User: The target is an IPExxxVDY family protein from a Bacteroidales bacterium.

Target sequence: MAKKISLKLGYESPFTVFSVFTSEKEYRLAWLINQQLGIELKRIADYSHYFSESQSGYFPIYRHHYKQYRMQMFLLGNKGEEGPIVNSSPVPDFLILFWNRSGLFDLKQFQKDVKKIQQVQTLVELNQKTLAKHEDFFYGLEYFLTEQKVI

Starting binder: SSKTEVHLEFLPIINGRVYRIKQDIDIDVDKKGNVTTKSKYKVDTKGDKIPEDDSAKLDELMKEIAQEVAYTPPGQIANTVYRLTREAAHQ

All structures and binding outcomes here are predictions, and none are measured.

The first mutant is Thr37Val + Pro74Asp, in strand 3 and helix 2 of a binder with no reliable pose to read contacts from. How does predicted binding change?

Advisor: Predicted binding is enhanced, and this mutant becomes the reference. Asp74 forms a salt bridge with target Lys3 and packs against target Ile5, while Val37 makes no lasting contact. The charge pair plausibly anchors the binder, though neither edit is tested alone.

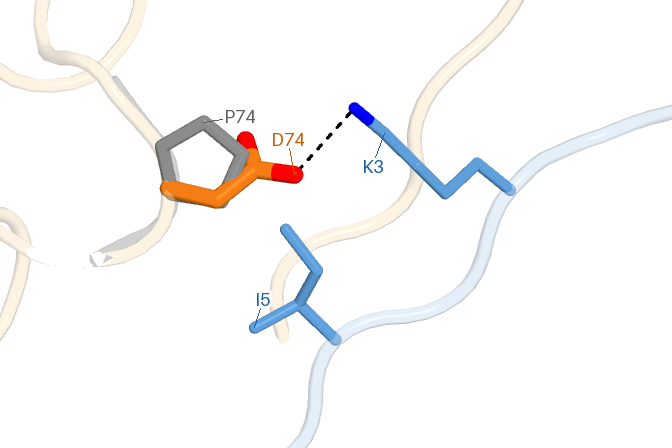
Pro74Asp beside target Lys3 and Ile5, with the old side chain gray, the new one orange and target residues blue. Dashes in these pictures mark polar contacts in a single prediction; some don't hold up in repeat predictions, and the text doesn't count them.

User: Glu9Phe + Asp74Ile + Tyr82Asn changes that aspartate and two other contacts. In strand 1, Glu9 pairs its backbone with target Leu7 and Leu9 and rests against Lys8. In helix 2, Tyr82 packs on target Leu9 and Gly10, hydrogen-bonding to the latter's backbone. Which way does affinity shift?

Advisor: Downward; predicted affinity drops, and the pose becomes uncertain. Isoleucine cannot form the salt bridge and asparagine offers less packing surface, but any of the three could be responsible.

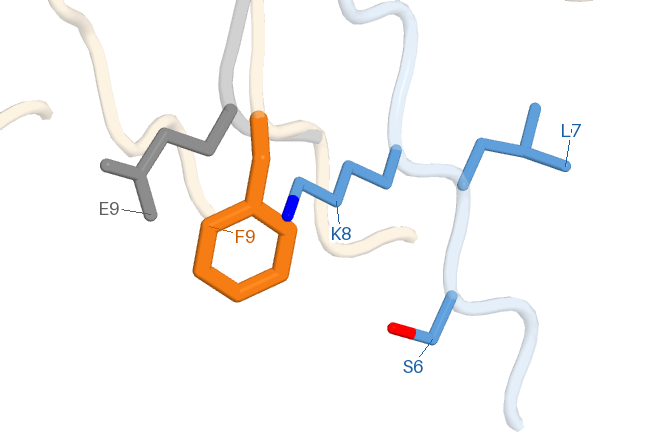
Glu9Phe with target Ser6, Leu7 and Lys8.

User: Glu9Arg + Arg17Ala also changes a strand 2 residue with no stable target contact. Helps, hurts or neutral?

Advisor: It is predicted to hurt, leaving no dependable pose. Losing the negative charge beside target Lys8 may matter, and arginine could add repulsion.

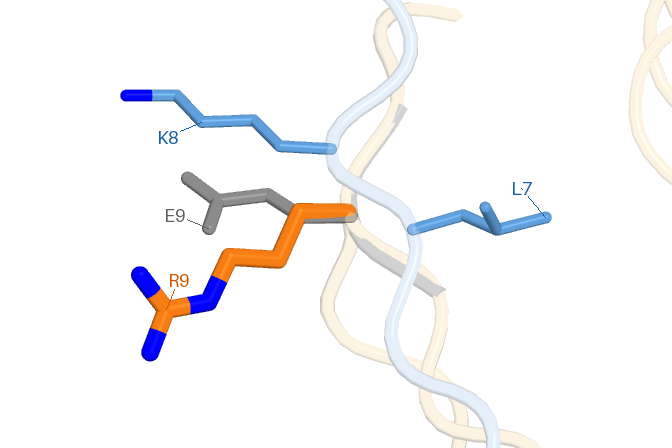
Glu9Arg with target Leu7 and Lys8.

User: In His7Thr + Lys42Glu, strand 1's His7 pairs with the backbone of target Ile5 and Leu7 and touches Lys4 and Ser6. Lys42, in strand 3, has no regular partner. Gain, loss or neutral?

Advisor: Neutral in the prediction, so the reference stays. Thr7 keeps the pairing and target Ser6 but loses Lys4, while binder Glu5 picks up target Ala2. Backbone hydrogen bonds need no particular side chain, which probably explains the tolerance.

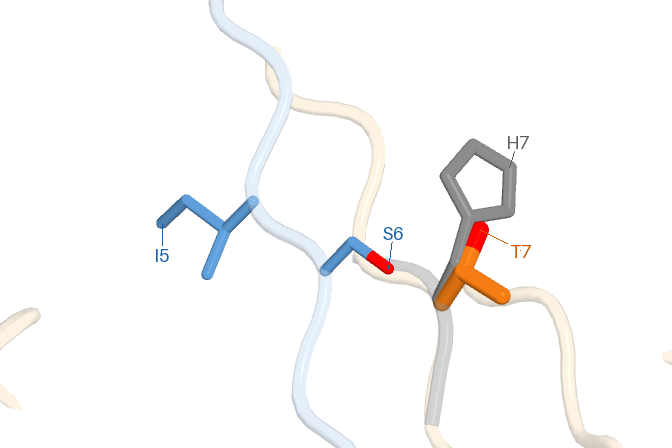
His7Thr with target Ile5 and Ser6.

User: Next is Glu5Phe + Ile77Val + Arg86Met. Glu5 pairs strand 1 with target Lys3 and Ile5 and lies against Lys4. In helix 2, Ile77 packs on target Leu7 and Arg86 grazes target Glu12. Would this disrupt binding?

Advisor: Yes, predicted binding weakens, and the pose shifts. Phe5 keeps its contacts and adds target Ala2, Val77 still meets target Leu7, and Met86 brushes target Tyr139. Binder Val6 and Arg17 gain contacts, but Tyr82 loses its hydrogen bond. The contacts single out no cause.

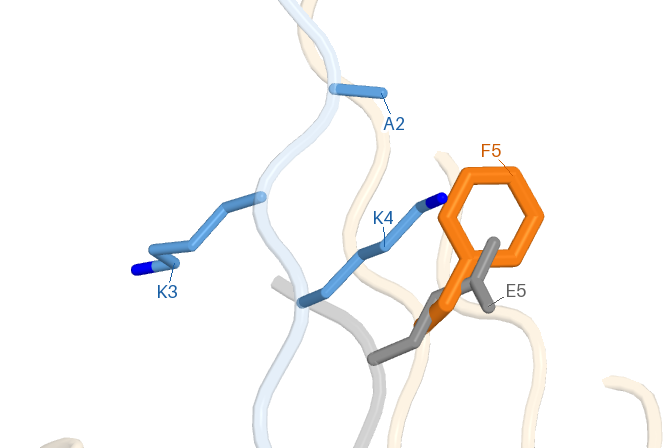
Glu5Phe with target Ala2, Lys3 and Lys4.

User: His7Phe + Asp48Glu changes the strand-pairing histidine and a loop residue without steady contacts. What's the likely effect?

Advisor: Likely no real change in predicted binding. Phe7 retains the backbone bonds and target Ser6, and Glu48 finds no partner. Position 7 seems to accept both small and aromatic side chains.

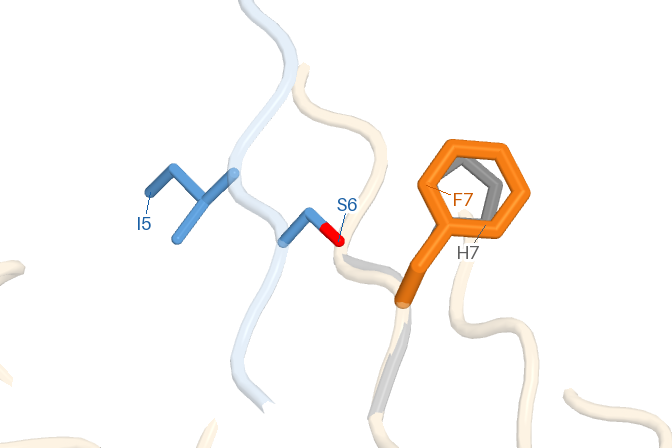
His7Phe with target Ile5 and Ser6.

User: In Leu11Ile + Val81Tyr, strand 1's Leu11 skims target Tyr139, and helix 2's Val81 packs against target Leu9. What is the consequence for binding?

Advisor: Predicted binding is reduced, with no settled pose. Tyrosine may be too bulky against target Leu9, or position 11 may need leucine's shape.

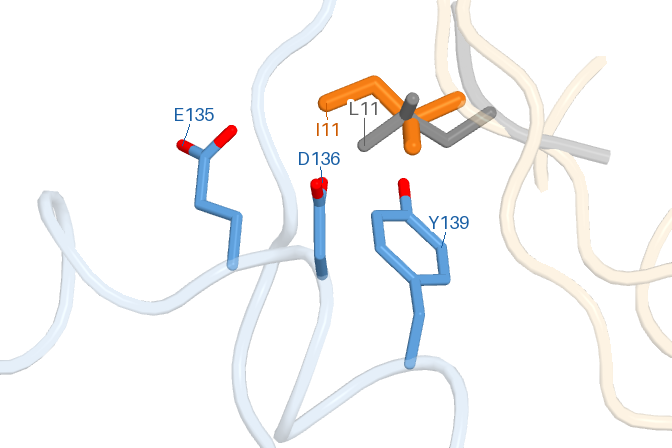
Leu11Ile with target Glu135, Asp136 and Tyr139.

User: Now Leu8Trp + Leu11Lys + Val18Asp. Leu8, in strand 1, rests on target Leu7, while Leu11 and strand 2's Val18 lightly touch target Tyr139. Does affinity rise or fall?

Advisor: Predicted affinity falls sharply, and the pose is unreliable. Two hydrophobic residues become charged and another grows much larger, which probably spoils the packing.

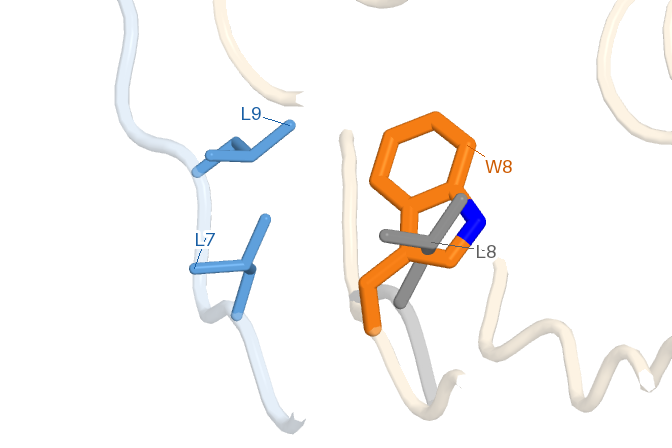
Leu8Trp with target Leu7 and Leu9.

User: Glu9Val + Ala78Arg + Ala89Ile changes the glutamate beside target Lys8 and two helix 2 alanines. Ala78 just reaches target Leu7 and Leu9, and Ala89 has no consistent contact. How do you rate it?

Advisor: It hurts predicted binding, and no clear pose emerges. Arginine may fit poorly against those leucines, though losing Glu9 could also explain it.

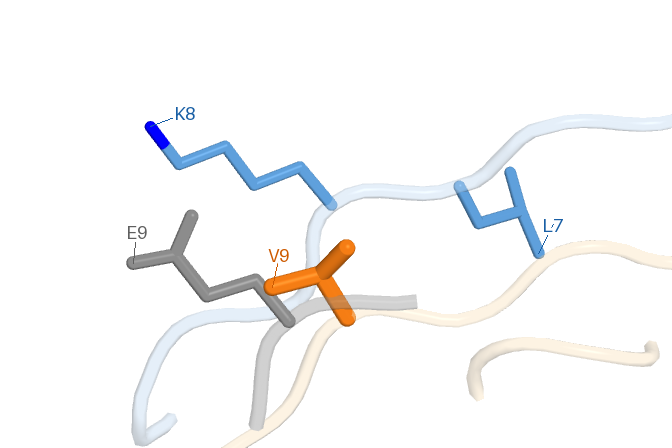
Glu9Val with target Leu7 and Lys8.

User: His7Trp + Glu9Tyr + Ala78Met enlarges two strand-pairing residues and the alanine near the target's leucines. Gain, loss or neutral?

Advisor: A large predicted loss, without a trustworthy pose. Since phenylalanine is tolerated at 7, I suspect the missing Glu9 or crowding at 78, although tryptophan may also be too big.

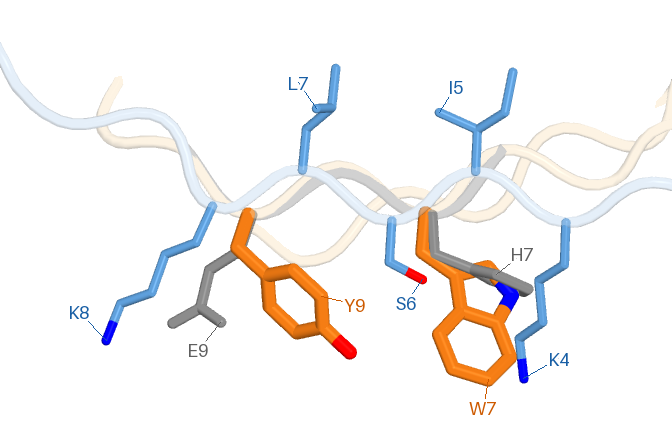
His7Trp and Glu9Tyr with target Lys4 through Lys8.

User: In Lys3Tyr + Glu5Ala, both strand 1 residues pair with the target's backbone, with binder Lys3 touching target Ala2 and Glu5 touching target Lys4. Would binding be disrupted?

Advisor: No, predicted binding looks undisturbed, and the reference stands. Tyr3 keeps its contacts, and Ala5 loses only the packing on target Lys4. This end of the strand apparently relies on its backbone.

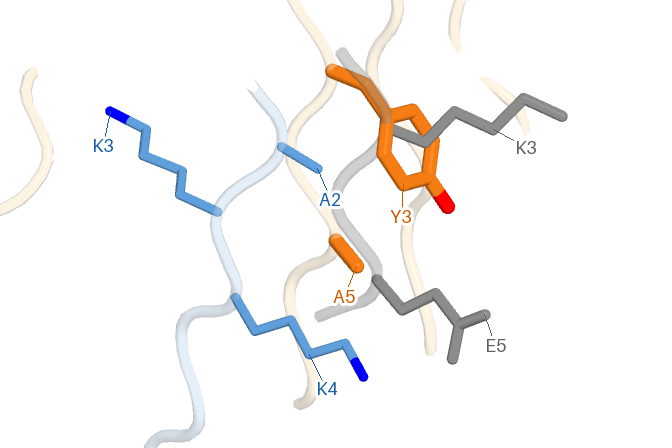
Lys3Tyr and Glu5Ala with target Ala2, Lys3 and Lys4.

User: Leu11Phe + Asp74His replaces the leucine near target Tyr139 and the aspartate paired with target Lys3. What do you expect?

Advisor: Likely a loss in predicted binding, with the pose in doubt. Histidine lacks the negative charge for the salt bridge, and position 11 may again miss its leucine.

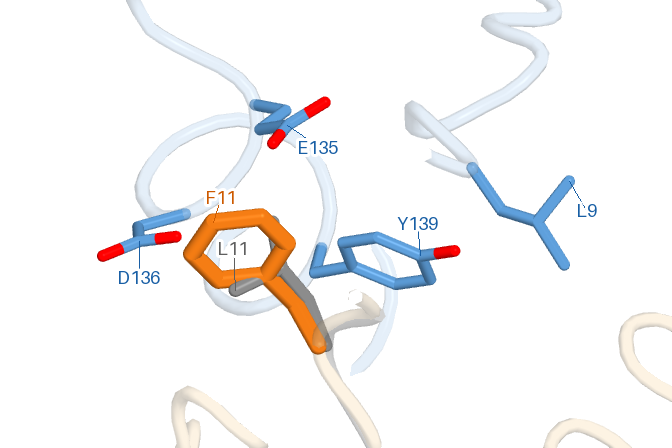
Leu11Phe with target Leu9, Glu135, Asp136 and Tyr139.

User: Thr45Lys + Asp74Glu + Gln76Glu lengthens the acid facing target Lys3. Neither loop residue Thr45 nor helix 2's Gln76 has a steady contact. What happens to binding?

Advisor: Predicted binding is enhanced, making this the reference. Glu74 preserves both contacts, Glu76 makes none, and Lys45 brushes target Glu53. Binder Lys46 now hydrogen-bonds to that glutamate through its backbone, Val6 meets target Ile5, and Arg17 meets target Tyr50. The added positive charge may help draw the loop toward target Glu53.

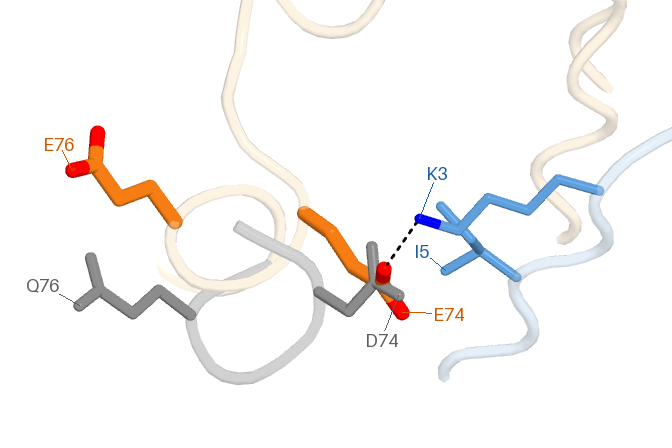
Asp74Glu and Gln76Glu, with target Lys3 and Ile5.

User: In His7Asn + Pro51Ser + Tyr82Arg, His7 makes its backbone pairing, loop residue Pro51 grazes target Glu53, and Tyr82 contacts target Leu9 and Gly10. Which way does affinity move?

Advisor: Downward, by prediction. Asn7 adds a hydrogen bond to target Ser6, and Arg82 forms a salt bridge with target Glu12. However, Ser51 loses contact, binder Lys46 and Gly47 release target Glu53, and Lys46 loses a salt bridge to target Asp136. Removing the rigid proline may loosen the loop.

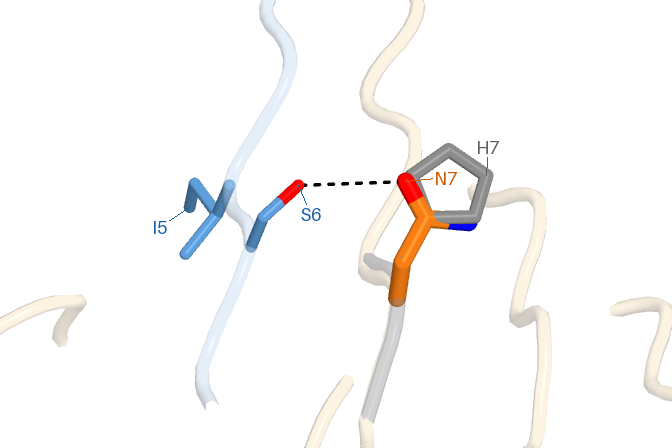
His7Asn with target Ile5 and Ser6.

User: Val6Arg + Glu9Ala + Lys45Glu changes strand 1 residues lying against target Ile5 and Lys8, plus the lysine near target Glu53. Helps, hurts or neutral?

Advisor: It hurts predicted binding severely, leaving no credible pose. Each edit has a plausible cost: charge against a hydrophobic residue, a lost acid beside lysine, and repulsion between glutamates.

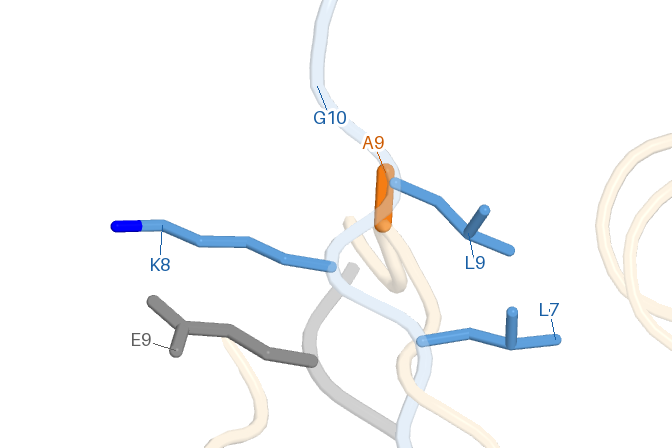
Glu9Ala with target Leu7, Lys8, Leu9 and Gly10.

User: Consider Pro12Ala + Glu74Asp + Tyr82Arg. Strand 1's Pro12 has no stable contact, Glu74 pairs with target Lys3, and Tyr82 meets target Leu9 and Gly10. Gain, loss or neutral?

Advisor: A predicted gain, and the new reference. Ala12 grazes target Tyr139, Asp74 keeps the salt bridge, and Arg82 only skims tyrosine's former partners. Binder Val18 loses packing on target Tyr139. These contacts don't explain the gain, though removing proline might relax the strand.

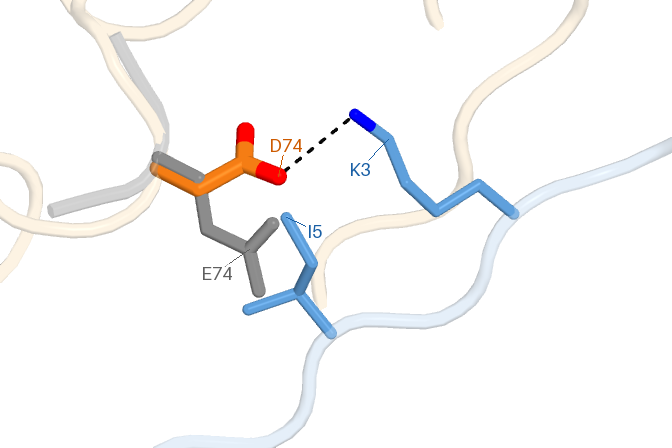
Glu74Asp with target Lys3 and Ile5.

User: In His7Asn + Asp54Ser, His7 pairs with the target strand and touches its Ser6, while Asp54, in helix 1, has no regular partner. Would this disrupt binding?

Advisor: No, it enhances predicted binding and becomes the reference. Both positions behave as before, so the effect may be indirect. Binder Leu11 gains target Asp136, Tyr19 hydrogen-bonds to target Glu53, and Arg17 trades a bond to that glutamate's backbone for a salt bridge. Binder Lys46 leaves target Ser52. With Asn7 and Arg82 both now in improved mutants, Pro51Ser is the likeliest source of their earlier joint loss.

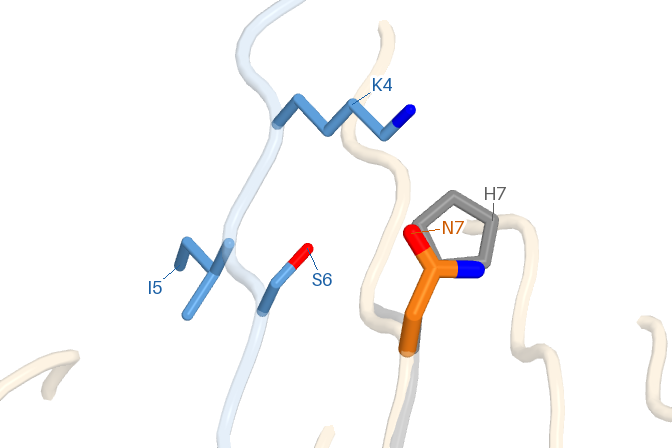
His7Asn with target Lys4, Ile5 and Ser6.

User: Which design is best overall, and what does this target want?

Advisor: That last mutant is best, with a confidently modelled interface and far better predicted binding than the start. It carries Thr37Val, Pro74Asp, Thr45Lys, Gln76Glu, Pro12Ala, Tyr82Arg, His7Asn and Asp54Ser.

Final binder: SSKTEVNLEFLAIINGRVYRIKQDIDIDVDKKGNVTVKSKYKVDKKGDKIPEDSSAKLDELMKEIAQEVAYTPDGEIANTVRRLTREAAHQ

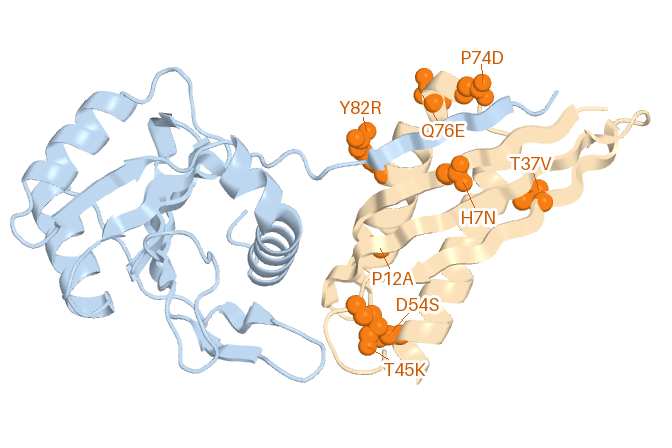
The final complex, with the target pale blue, the binder pale orange and side chains that differ from the start as orange spheres.

The predictions favor a strand that pairs with target residues 3 to 9 through binder positions 3, 5, 7 and 9. The first three tolerate some variety, while 9 appears to prefer glutamate beside target Lys8. Hydrophobic binder residues Val6, Leu8, Phe10, Ile77 and Val81 cover target Ile5, Leu7 and Leu9, and an acid at 74 pairs with target Lys3.

Against the target's helix, binder Leu11 and Ile13 pack on Tyr139, Arg20 pairs with Glu135 and Asp136, Arg86 pairs with Glu142, and His90 hydrogen-bonds to Glu147. Binder Arg17, Tyr19 and the loop around Pro51 hold target Glu53.

Because the edits come in groups, the cautions are inferences: avoid replacing Glu9, Leu11 or Pro51, removing the acid at 74, enlarging 78 or 81, or putting charges into the hydrophobic contacts.